The target was Stage V sporulation protein G from Bacillota.

Target sequence: MEFKAEIKKTFTGPDKLRAVCSVILDDCFLVKNVRVVEGEKGLFVSLPSRRNVKGEWVEHCFPMTKELRAKLSAAVLEAYEAAVQNEAAAVS

Starting antibody Fv, numbered sequentially along each chain (H: marks heavy, L: light, and target residues have no prefix): VH: EVQLEQSGAELMKPGASVKISCKATGYSITDHKLEWIKQRPGHSLEWIGEIDIQYDLTYYNEKVKGKVTFTADASSNTAYMQLSSLTSEDSAVYYCAREDNGLDYWGQGTTLTVSS VL: DIELTQSPATLSVTPGDSVSLSCRASQSISPFLHWYQQKSHESPRLLIKYIKILDSGIPSRFSGSGSGTDFTLSINSVETEDFGVYFCQQDLSYPNTFGGGTKLDIK

In silico complex, binder last:
Amino acid sequence: MEFKAEIKKTFTGPDKLRAVCSVILDDCFLVKNVRVVEGEKGLFVSLPSRRNVKGEWVEHCFPMTKELRAKLSAAVLEAYEAAVQNEAAAVS
Amino acid sequence: EVQLEQSGAELMKPGASVKISCKATGYSITDHKLEWIKQRPGHSLEWIGEIDIQYDLTYYNEKVKGKVTFTADASSNTAYMQLSSLTSEDSAVYYCAREDNGLDYWGQGTTLTVSS
Amino acid sequence: DIELTQSPATLSVTPGDSVSLSCRASQSISPFLHWYQQKSHESPRLLIKYIKILDSGIPSRFSGSGSGTDFTLSINSVETEDFGVYFCQQDLSYPNTFGGGTKLDIK
Repeated sequence: MEFKAEIKKTFTGPDKLRAVCSVILDDCFLVKNVRVVEGEKGLFVSLPSRRNVKGEWVEHCFPMTKELRAKLSAAVLEAYEAAVQNEAAAVS
Repeated sequence: EVQLEQSGAELMKPGASVKISCKATGYSITDHKLEWIKQRPGHSLEWIGEIDIQYDLTYYNEKVKGKVTFTADASSNTAYMQLSSLTSEDSAVYYCAREDNGLDYWGQGTTLTVSS
Repeated sequence: DIELTQSPATLSVTPGDSVSLSCRASQSISPFLHWYQQKSHESPRLLIKYIKILDSGIPSRFSGSGSGTDFTLSINSVETEDFGVYFCQQDLSYPNTFGGGTKLDIK
């Protein structure tokens, strides 16, 4: 399964959100509202989620294996790093 | 059926502030992003920005940074856009629109006229 | 910002004609391209999402095509209710942007 991540915007600031992006699977399946978030152990990738009645975030779609989640996360984080570098280069 | 009903036309003086409302029916504003679009006569549609109530996020077009503020009231299912320090360049029709794989429902538009 | 250039600015046709409207992006945006119709004194209406997917209730005479930076809205056998202005829009990256519009007029 091939992943292509498209960074819509990066963020800096006090909030934990670092990016919003889309992921295209095998050039034919679009997953919107994928997020890069600053967690306790560093950056992580959050799939499209909704609050449940307890106020907890629950992913609506997600990779079902550790291997697939790792591959998706790597693709998103690689795209995120490239976007951050491009923004830094444009400022300098 | 999904509907977005905007507040009525406004006639304002330069330097004033105005607040435009967008009331949703047929869905919860917490379930979809809401976007705001400006249309001046003789100009293209201009994206002002969006509010994502689910994630408590707003994004503003850099061109309107400091002029525009988005808020929402989930209990009344209503979103708001406030424009400050009005000038004649703010005279336009303003739309709210729901984002759901494109802007699938639009409000009727609110005409703002700023004149001295 | 991603710039969208629509052409022609105005297109005059007789009902029954088939037409194509062009939208060109300043960088690759596929598949994040949508089309809207705005009739006189009305709000825009979503026609096509993601280049080629018709929105619910949109007649099949409308179609979209293209990839990368070049996109086309086609209307097969224009009807009188189709006259108005057509906008393309990208939502790949912020700020979202619209094209300048193509006005479809009766000849």

All structures and binding outcomes here were predicted by computer, and none was measured.

## Mutant 1: L:Asn96

With glutamine in place of L:Asn96 in CDR-L3, predicted affinity decreased. The asparagine had hydrogen-bonded to Lys8, on a target strand. Glutamine keeps the amide but reaches farther, which may have spoiled the fit, although the mutant could not be placed reliably enough to tell.

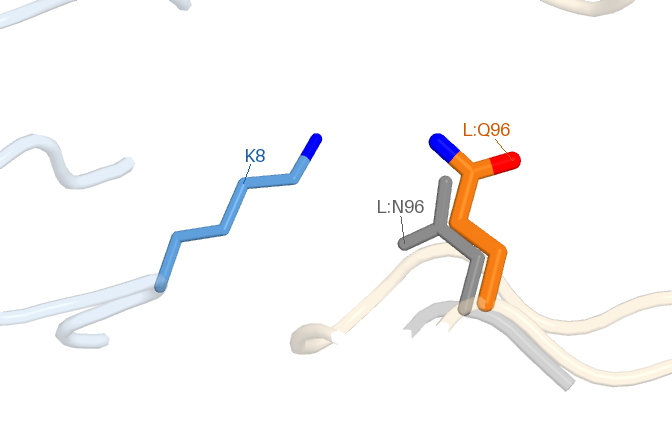
Glutamine (orange) in place of L:Asn96 (gray), with the target's Lys8 in blue. Throughout, dashed lines are the polar contacts of just the one model drawn; a bond that most other predictions lack is treated as absent in the text.

## Mutant 2: L:Ser93 and L:Tyr94

Aspartate in place of L:Ser93 and tryptophan in place of L:Tyr94 were together predicted to bind worse. In CDR-L3, the serine had rested against Lys8, while the tyrosine lay along Lys8 and Lys9 and made a backbone-to-backbone hydrogen bond with Lys8. The new pose was uncertain, and the effects of charge and bulk could not be separated.

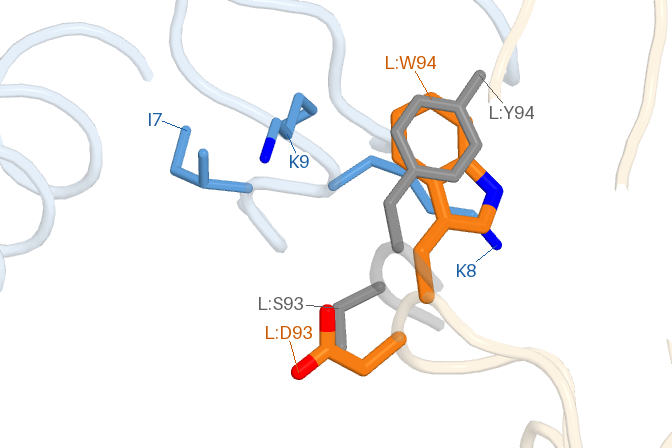
Aspartate in place of L:Ser93 and tryptophan in place of L:Tyr94, near Ile7, Lys8 and Lys9.

## Mutant 3: L:Tyr50

Tryptophan in place of L:Tyr50 in CDR-L2 lowered predicted affinity. The tyrosine had covered the hydrophobic side chain of Leu30. A larger ring may not fit there, but no dependable pose emerged to confirm this.

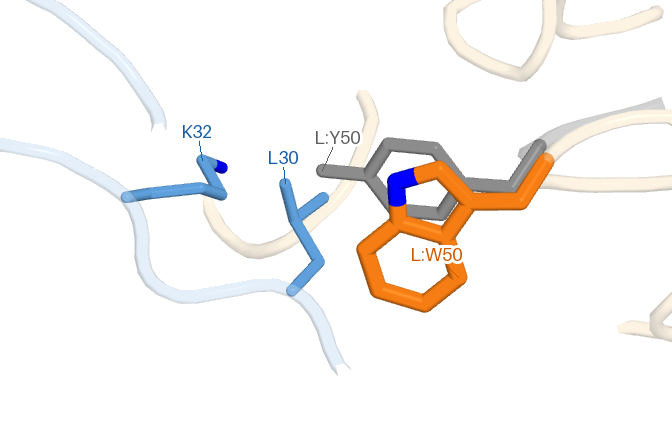
Tryptophan in place of L:Tyr50, beside Leu30 and Lys32.

## Mutant 4: H:Asp31 and L:Asp91

This mutant carried glutamate in place of H:Asp31 and arginine in place of L:Asp91, and was predicted to bind worse. The CDR-H1 aspartate had formed a salt bridge with Arg50, and the CDR-L3 aspartate a backbone hydrogen bond with Lys8. Arginine near that lysine could be repelled, but the pose was unresolved and either replacement might have been responsible.

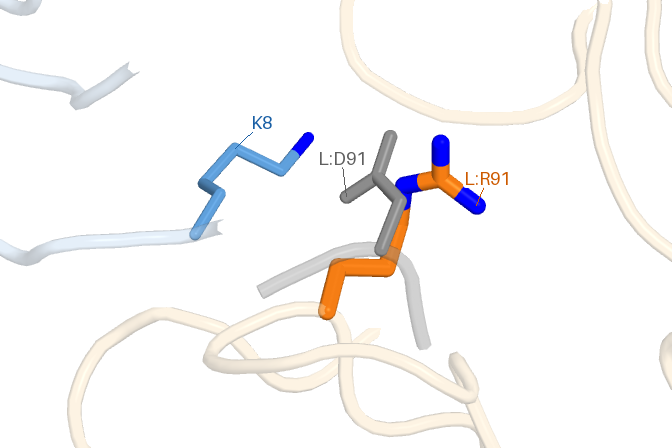
Arginine in place of L:Asp91, near Lys8.

## Mutant 5: H:Asp31 and L:Leu92

Predicted affinity fell with asparagine in place of H:Asp31 and phenylalanine in place of L:Leu92. The first removed the charge that had paired with Arg50, and the second enlarged a CDR-L3 side chain lying against Glu6. Without a trustworthy pose, the loss could not be assigned to either.

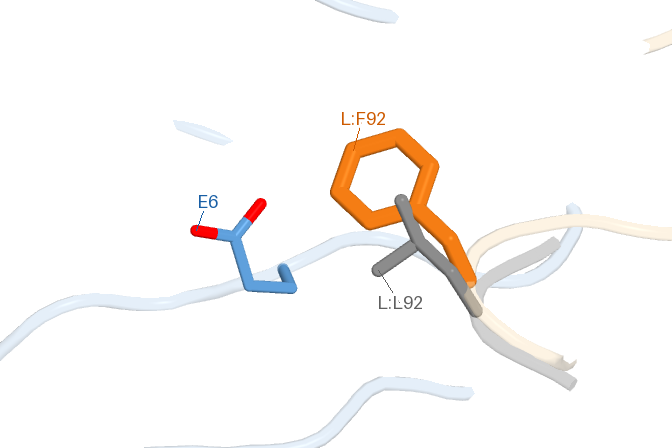
Phenylalanine in place of L:Leu92, beside Glu6.

## Mutant 6: H:Asn101

The mutant with tyrosine in place of H:Asn101 in CDR-H3 was predicted to bind worse. Asparagine had hydrogen-bonded to Lys32 in a target loop. Tyrosine holds its polar group much farther out and may have been unable to substitute, though its placement remained uncertain.

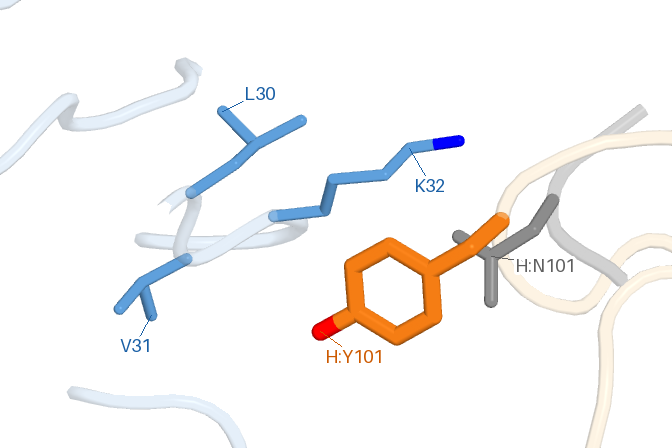
Tyrosine in place of H:Asn101, near Leu30, Val31 and Lys32.

## Mutant 7: L:Ser93

Asparagine in place of L:Ser93 left predicted affinity about the same. Where serine had leaned on Lys8, the amide hydrogen-bonded to the backbone of Ile7. Exchanging one contact for the other apparently gained little, and the starting design remained the current lead.

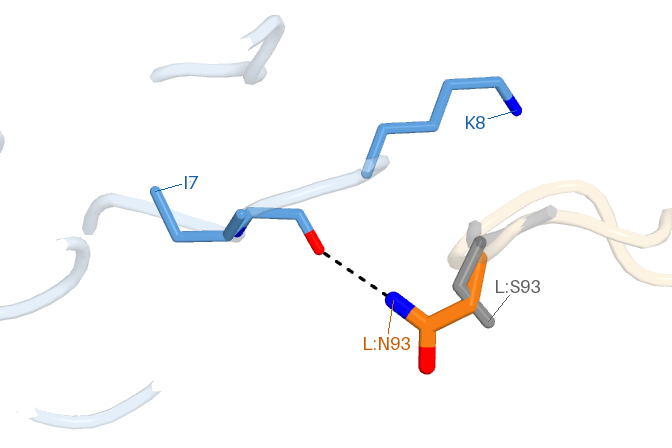
Asparagine in place of L:Ser93, beside Ile7 and Lys8.

## Mutant 8: H:Tyr59 and L:Tyr50

Phenylalanine in place of H:Tyr59, combined with asparagine in place of L:Tyr50, decreased predicted affinity. The CDR-H2 tyrosine, which had lain against Lys9, lost only its hydroxyl, whereas the light-chain position lost the ring that had covered Leu30. The modelled complex was too uncertain to show which mattered.

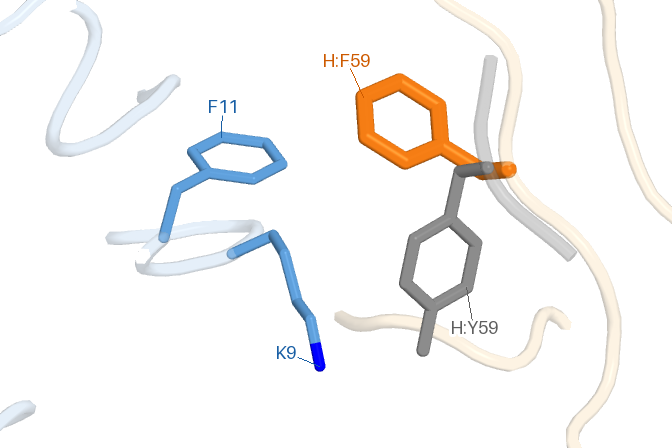
Phenylalanine in place of H:Tyr59, near Lys9 and Phe11.

## Mutant 9: H:Tyr55

With arginine in place of H:Tyr55 in CDR-H2, the antibody was predicted to bind worse. The tyrosine had nestled against Arg35 and Trp57 and hydrogen-bonded to the backbone of Ser49. No reliable pose was found, but a positive charge beside Arg35 would plausibly be a poor substitute for the ring.

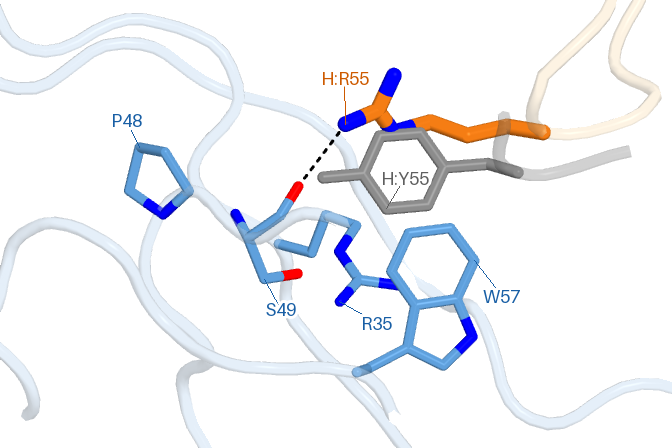
Arginine in place of H:Tyr55, among Arg35, Pro48, Ser49 and Trp57.

## Mutant 10: L:Pro31

Predicted affinity was essentially unchanged by arginine in place of L:Pro31 in CDR-L1. Like proline, it touched Ile24, and it added a salt bridge to Asp27 and a hydrogen bond to that residue's backbone. The cost of desolvating and ordering a long, charged side chain may have offset these gains. The replacement was not kept.

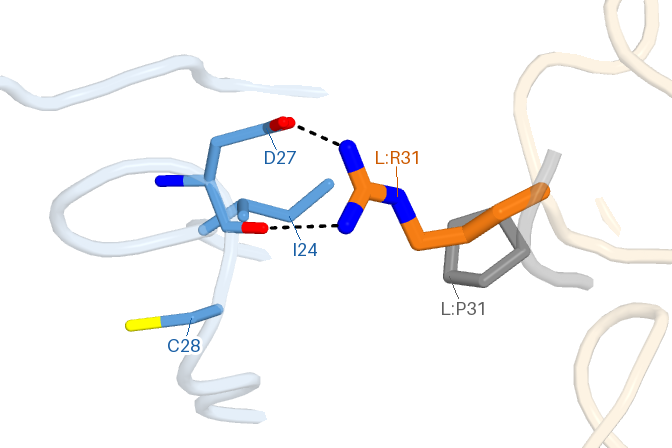
Arginine in place of L:Pro31, near Ile24, Asp27 and Cys28.

## Mutant 11: H:Gln54 and L:Pro31

Asparagine in place of H:Gln54, together with isoleucine in place of L:Pro31, increased predicted affinity. The shorter CDR-H2 amide kept the hydrogen bond to the Ser49 backbone, and isoleucine kept the contact with Ile24. The gains appeared nearby: H:Thr30 made a backbone hydrogen bond with Arg50, H:Tyr55 reached Asn33, and L:Ser30 hydrogen-bonded to Glu6. Both loops may have settled more closely onto the target, though neither replacement could be credited alone. This mutant became the current lead.

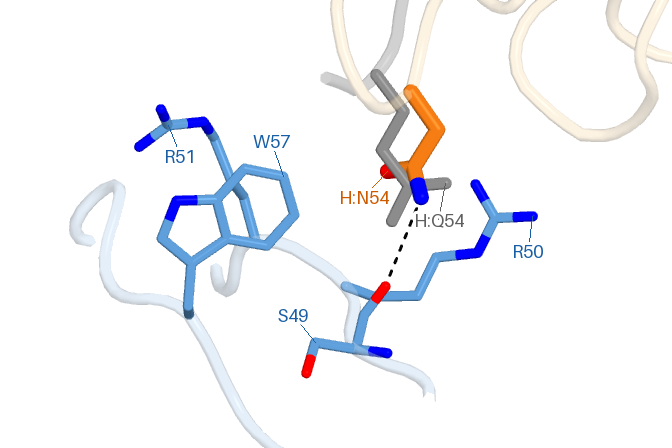
Asparagine in place of H:Gln54, near Ser49, Arg50, Arg51 and Trp57.

## Mutant 12: L:Leu92

With asparagine in place of L:Leu92, the antibody was predicted to bind better than the current lead. Leucine had pressed against Glu6, whereas asparagine only grazed Glu6, Ile7 and Lys8. H:Lys33 also came near the like-charged Lys8, so the contacts did not explain the gain. A polar residue may simply suit these charged surroundings better than a hydrophobic one. The replacement was carried forward.

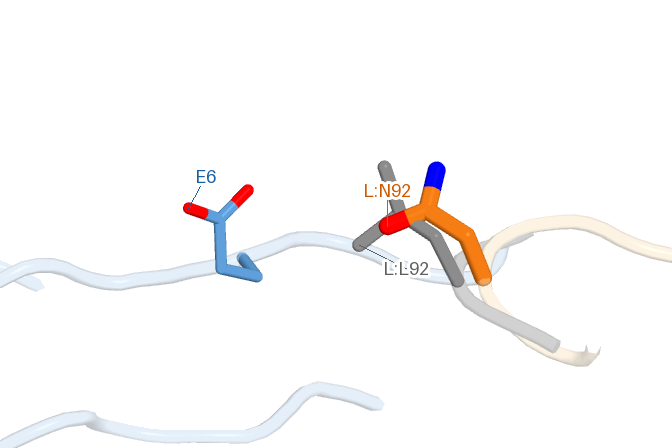
Asparagine in place of L:Leu92, beside Glu6.

## Mutant 13: L:Ser93

Lysine in place of L:Ser93 raised predicted affinity. In the current lead, serine only brushed Lys8. Lysine lay against that residue and also hydrogen-bonded to the Ile7 backbone. Asparagine had made such a bond without benefit in the starting design, so the added packing of a long side chain may have been what counted, despite the like charges. This mutant became the current lead.

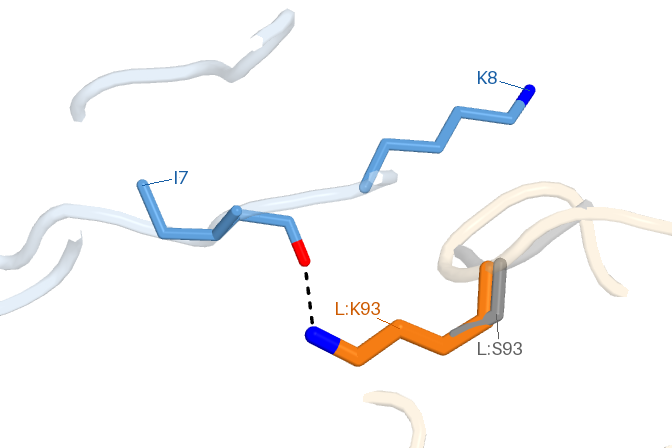
Lysine in place of L:Ser93, beside Ile7 and Lys8.

## Mutant 14: H:Ser28 and L:Asn96

Threonine in place of H:Ser28 and tyrosine in place of L:Asn96 gave a mutant predicted to bind worse. The CDR-H1 position had no persistent target contact with either side chain. The tyrosine kept a hydrogen bond to Lys8 and added packing against it, but L:Asp91 lost its backbone hydrogen bond with Lys8 and H:Tyr55 lost touch with Asn33. Neither replacement was kept.

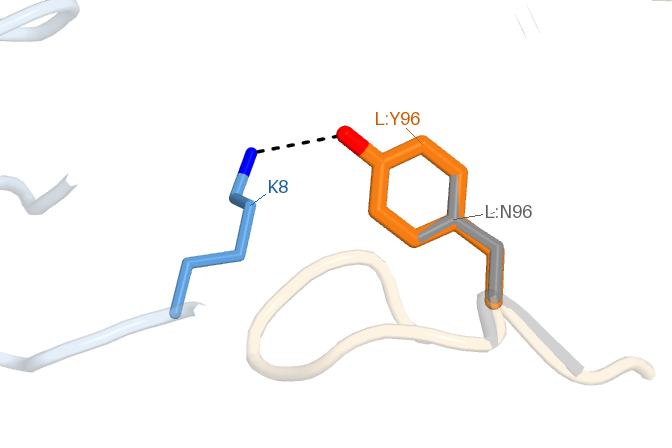
Tyrosine in place of L:Asn96, beside Lys8.

## Mutant 15: L:Tyr94

Predicted affinity decreased with phenylalanine in place of L:Tyr94. The ring still lay along Lys8 and Lys9, and a backbone-to-backbone hydrogen bond with Lys8, absent from the current lead, returned. However, L:Lys93 no longer packed against Lys8. Removing the hydroxyl may have shifted the loop at its neighbor's expense.

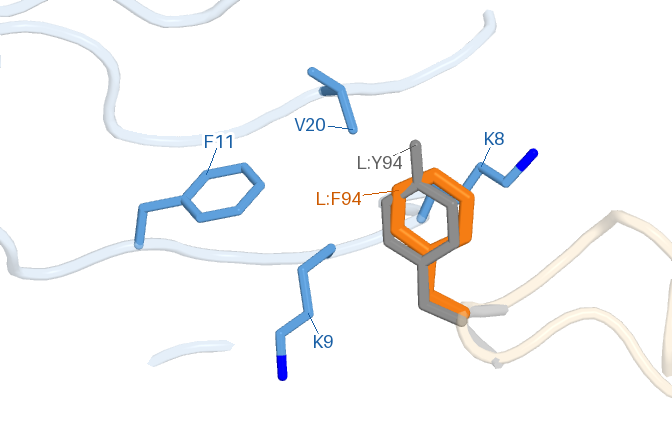
Phenylalanine in place of L:Tyr94, near Lys8, Lys9, Phe11 and Val20.

## Mutant 16: L:Phe32

The mutant with leucine in place of L:Phe32 in CDR-L1 was predicted to bind worse. Phenylalanine had spanned Glu6, Ser22 and Leu30, while leucine scarcely reached Ser22. H:Tyr55 also parted from Asn33, and H:Tyr59 from Lys9, suggesting that the broad ring helped seat the whole antibody.

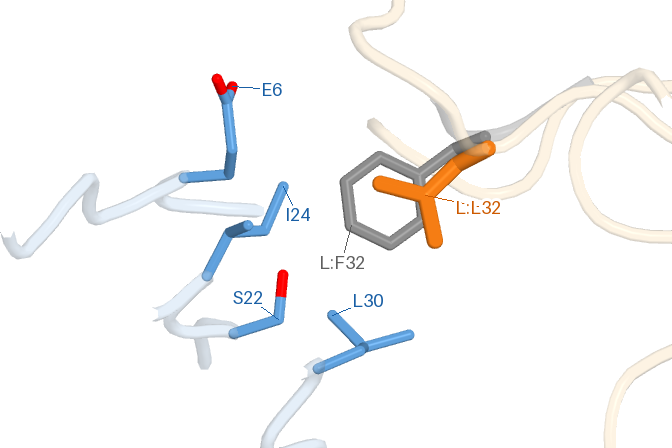
Leucine in place of L:Phe32, near Glu6, Ser22, Ile24 and Leu30.

## Mutant 17: L:Asn96

Tyrosine in place of L:Asn96, this time alone, lowered predicted affinity. It again hydrogen-bonded to Lys8 and packed against it, while the L:Asp91 bond to Lys8 and the H:Tyr55 contact with Asn33 disappeared. This replacement was therefore enough to reproduce the losses of mutant 14. Since glutamine had also fared worse, the position probably had little room for anything longer than asparagine.

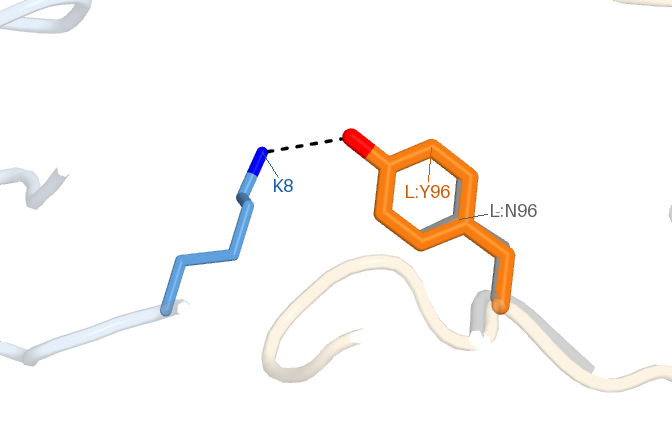
Tyrosine in place of L:Asn96 as the sole replacement, beside Lys8.

## The final design

Mutant 13 was the best overall, with a confidently modelled interface, and was predicted to bind far better than the starting design. It carried H:Asn54, L:Ile31, L:Asn92 and L:Lys93.

Final sequence: VH: EVQLEQSGAELMKPGASVKISCKATGYSITDHKLEWIKQRPGHSLEWIGEIDINYDLTYYNEKVKGKVTFTADASSNTAYMQLSSLTSEDSAVYYCAREDNGLDYWGQGTTLTVSS VL: DIELTQSPATLSVTPGDSVSLSCRASQSISIFLHWYQQKSHESPRLLIKYIKILDSGIPSRFSGSGSGTDFTLSINSVETEDFGVYFCQQDNKYPNTFGGGTKLDIK

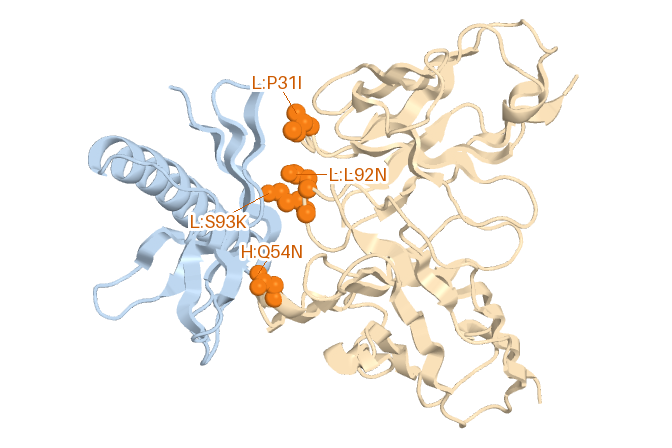
The final complex, with the target in pale blue, the antibody in pale orange and the side chains that differ from the start as orange spheres.

## What the predictions favored

Along the strand from Glu6 to Lys9, the predictions favored polar side chains of well-matched length. Lys8 was the hub, held by compact L:Asn96, the backbone bond from L:Asp91, and packing from L:Lys93 and L:Tyr94. L:Lys93 also reached the Ile7 backbone, and asparagine was preferred to leucine at L:92.

The patch around Ser22, Ile24 and Leu30 suited hydrophobic cover from L:Ile31, L:Phe32 and L:Tyr50, while Lys32 paired with acidic H:Glu99 and the small amide of H:Asn101. Elsewhere, H:Tyr55 supplied a ring against Asn33, Arg35 and Trp57 and, like H:Asn54, a hydrogen bond to the Ser49 backbone. H:Thr30 and H:Asp31 made backbone hydrogen bonds with Arg50, H:Leu57 covered Leu17, and H:Tyr59 lay against Lys9 and Phe11.

The predictions argued against larger residues at L:96, tyrosine at H:101, tryptophan at L:50, arginine at H:55, and removing either the ring of L:Phe32 or the hydroxyl of L:Tyr94. They also cautioned against chasing an extra hydrogen bond or salt bridge, which did not guarantee better predicted binding, particularly when neighboring contacts were lost.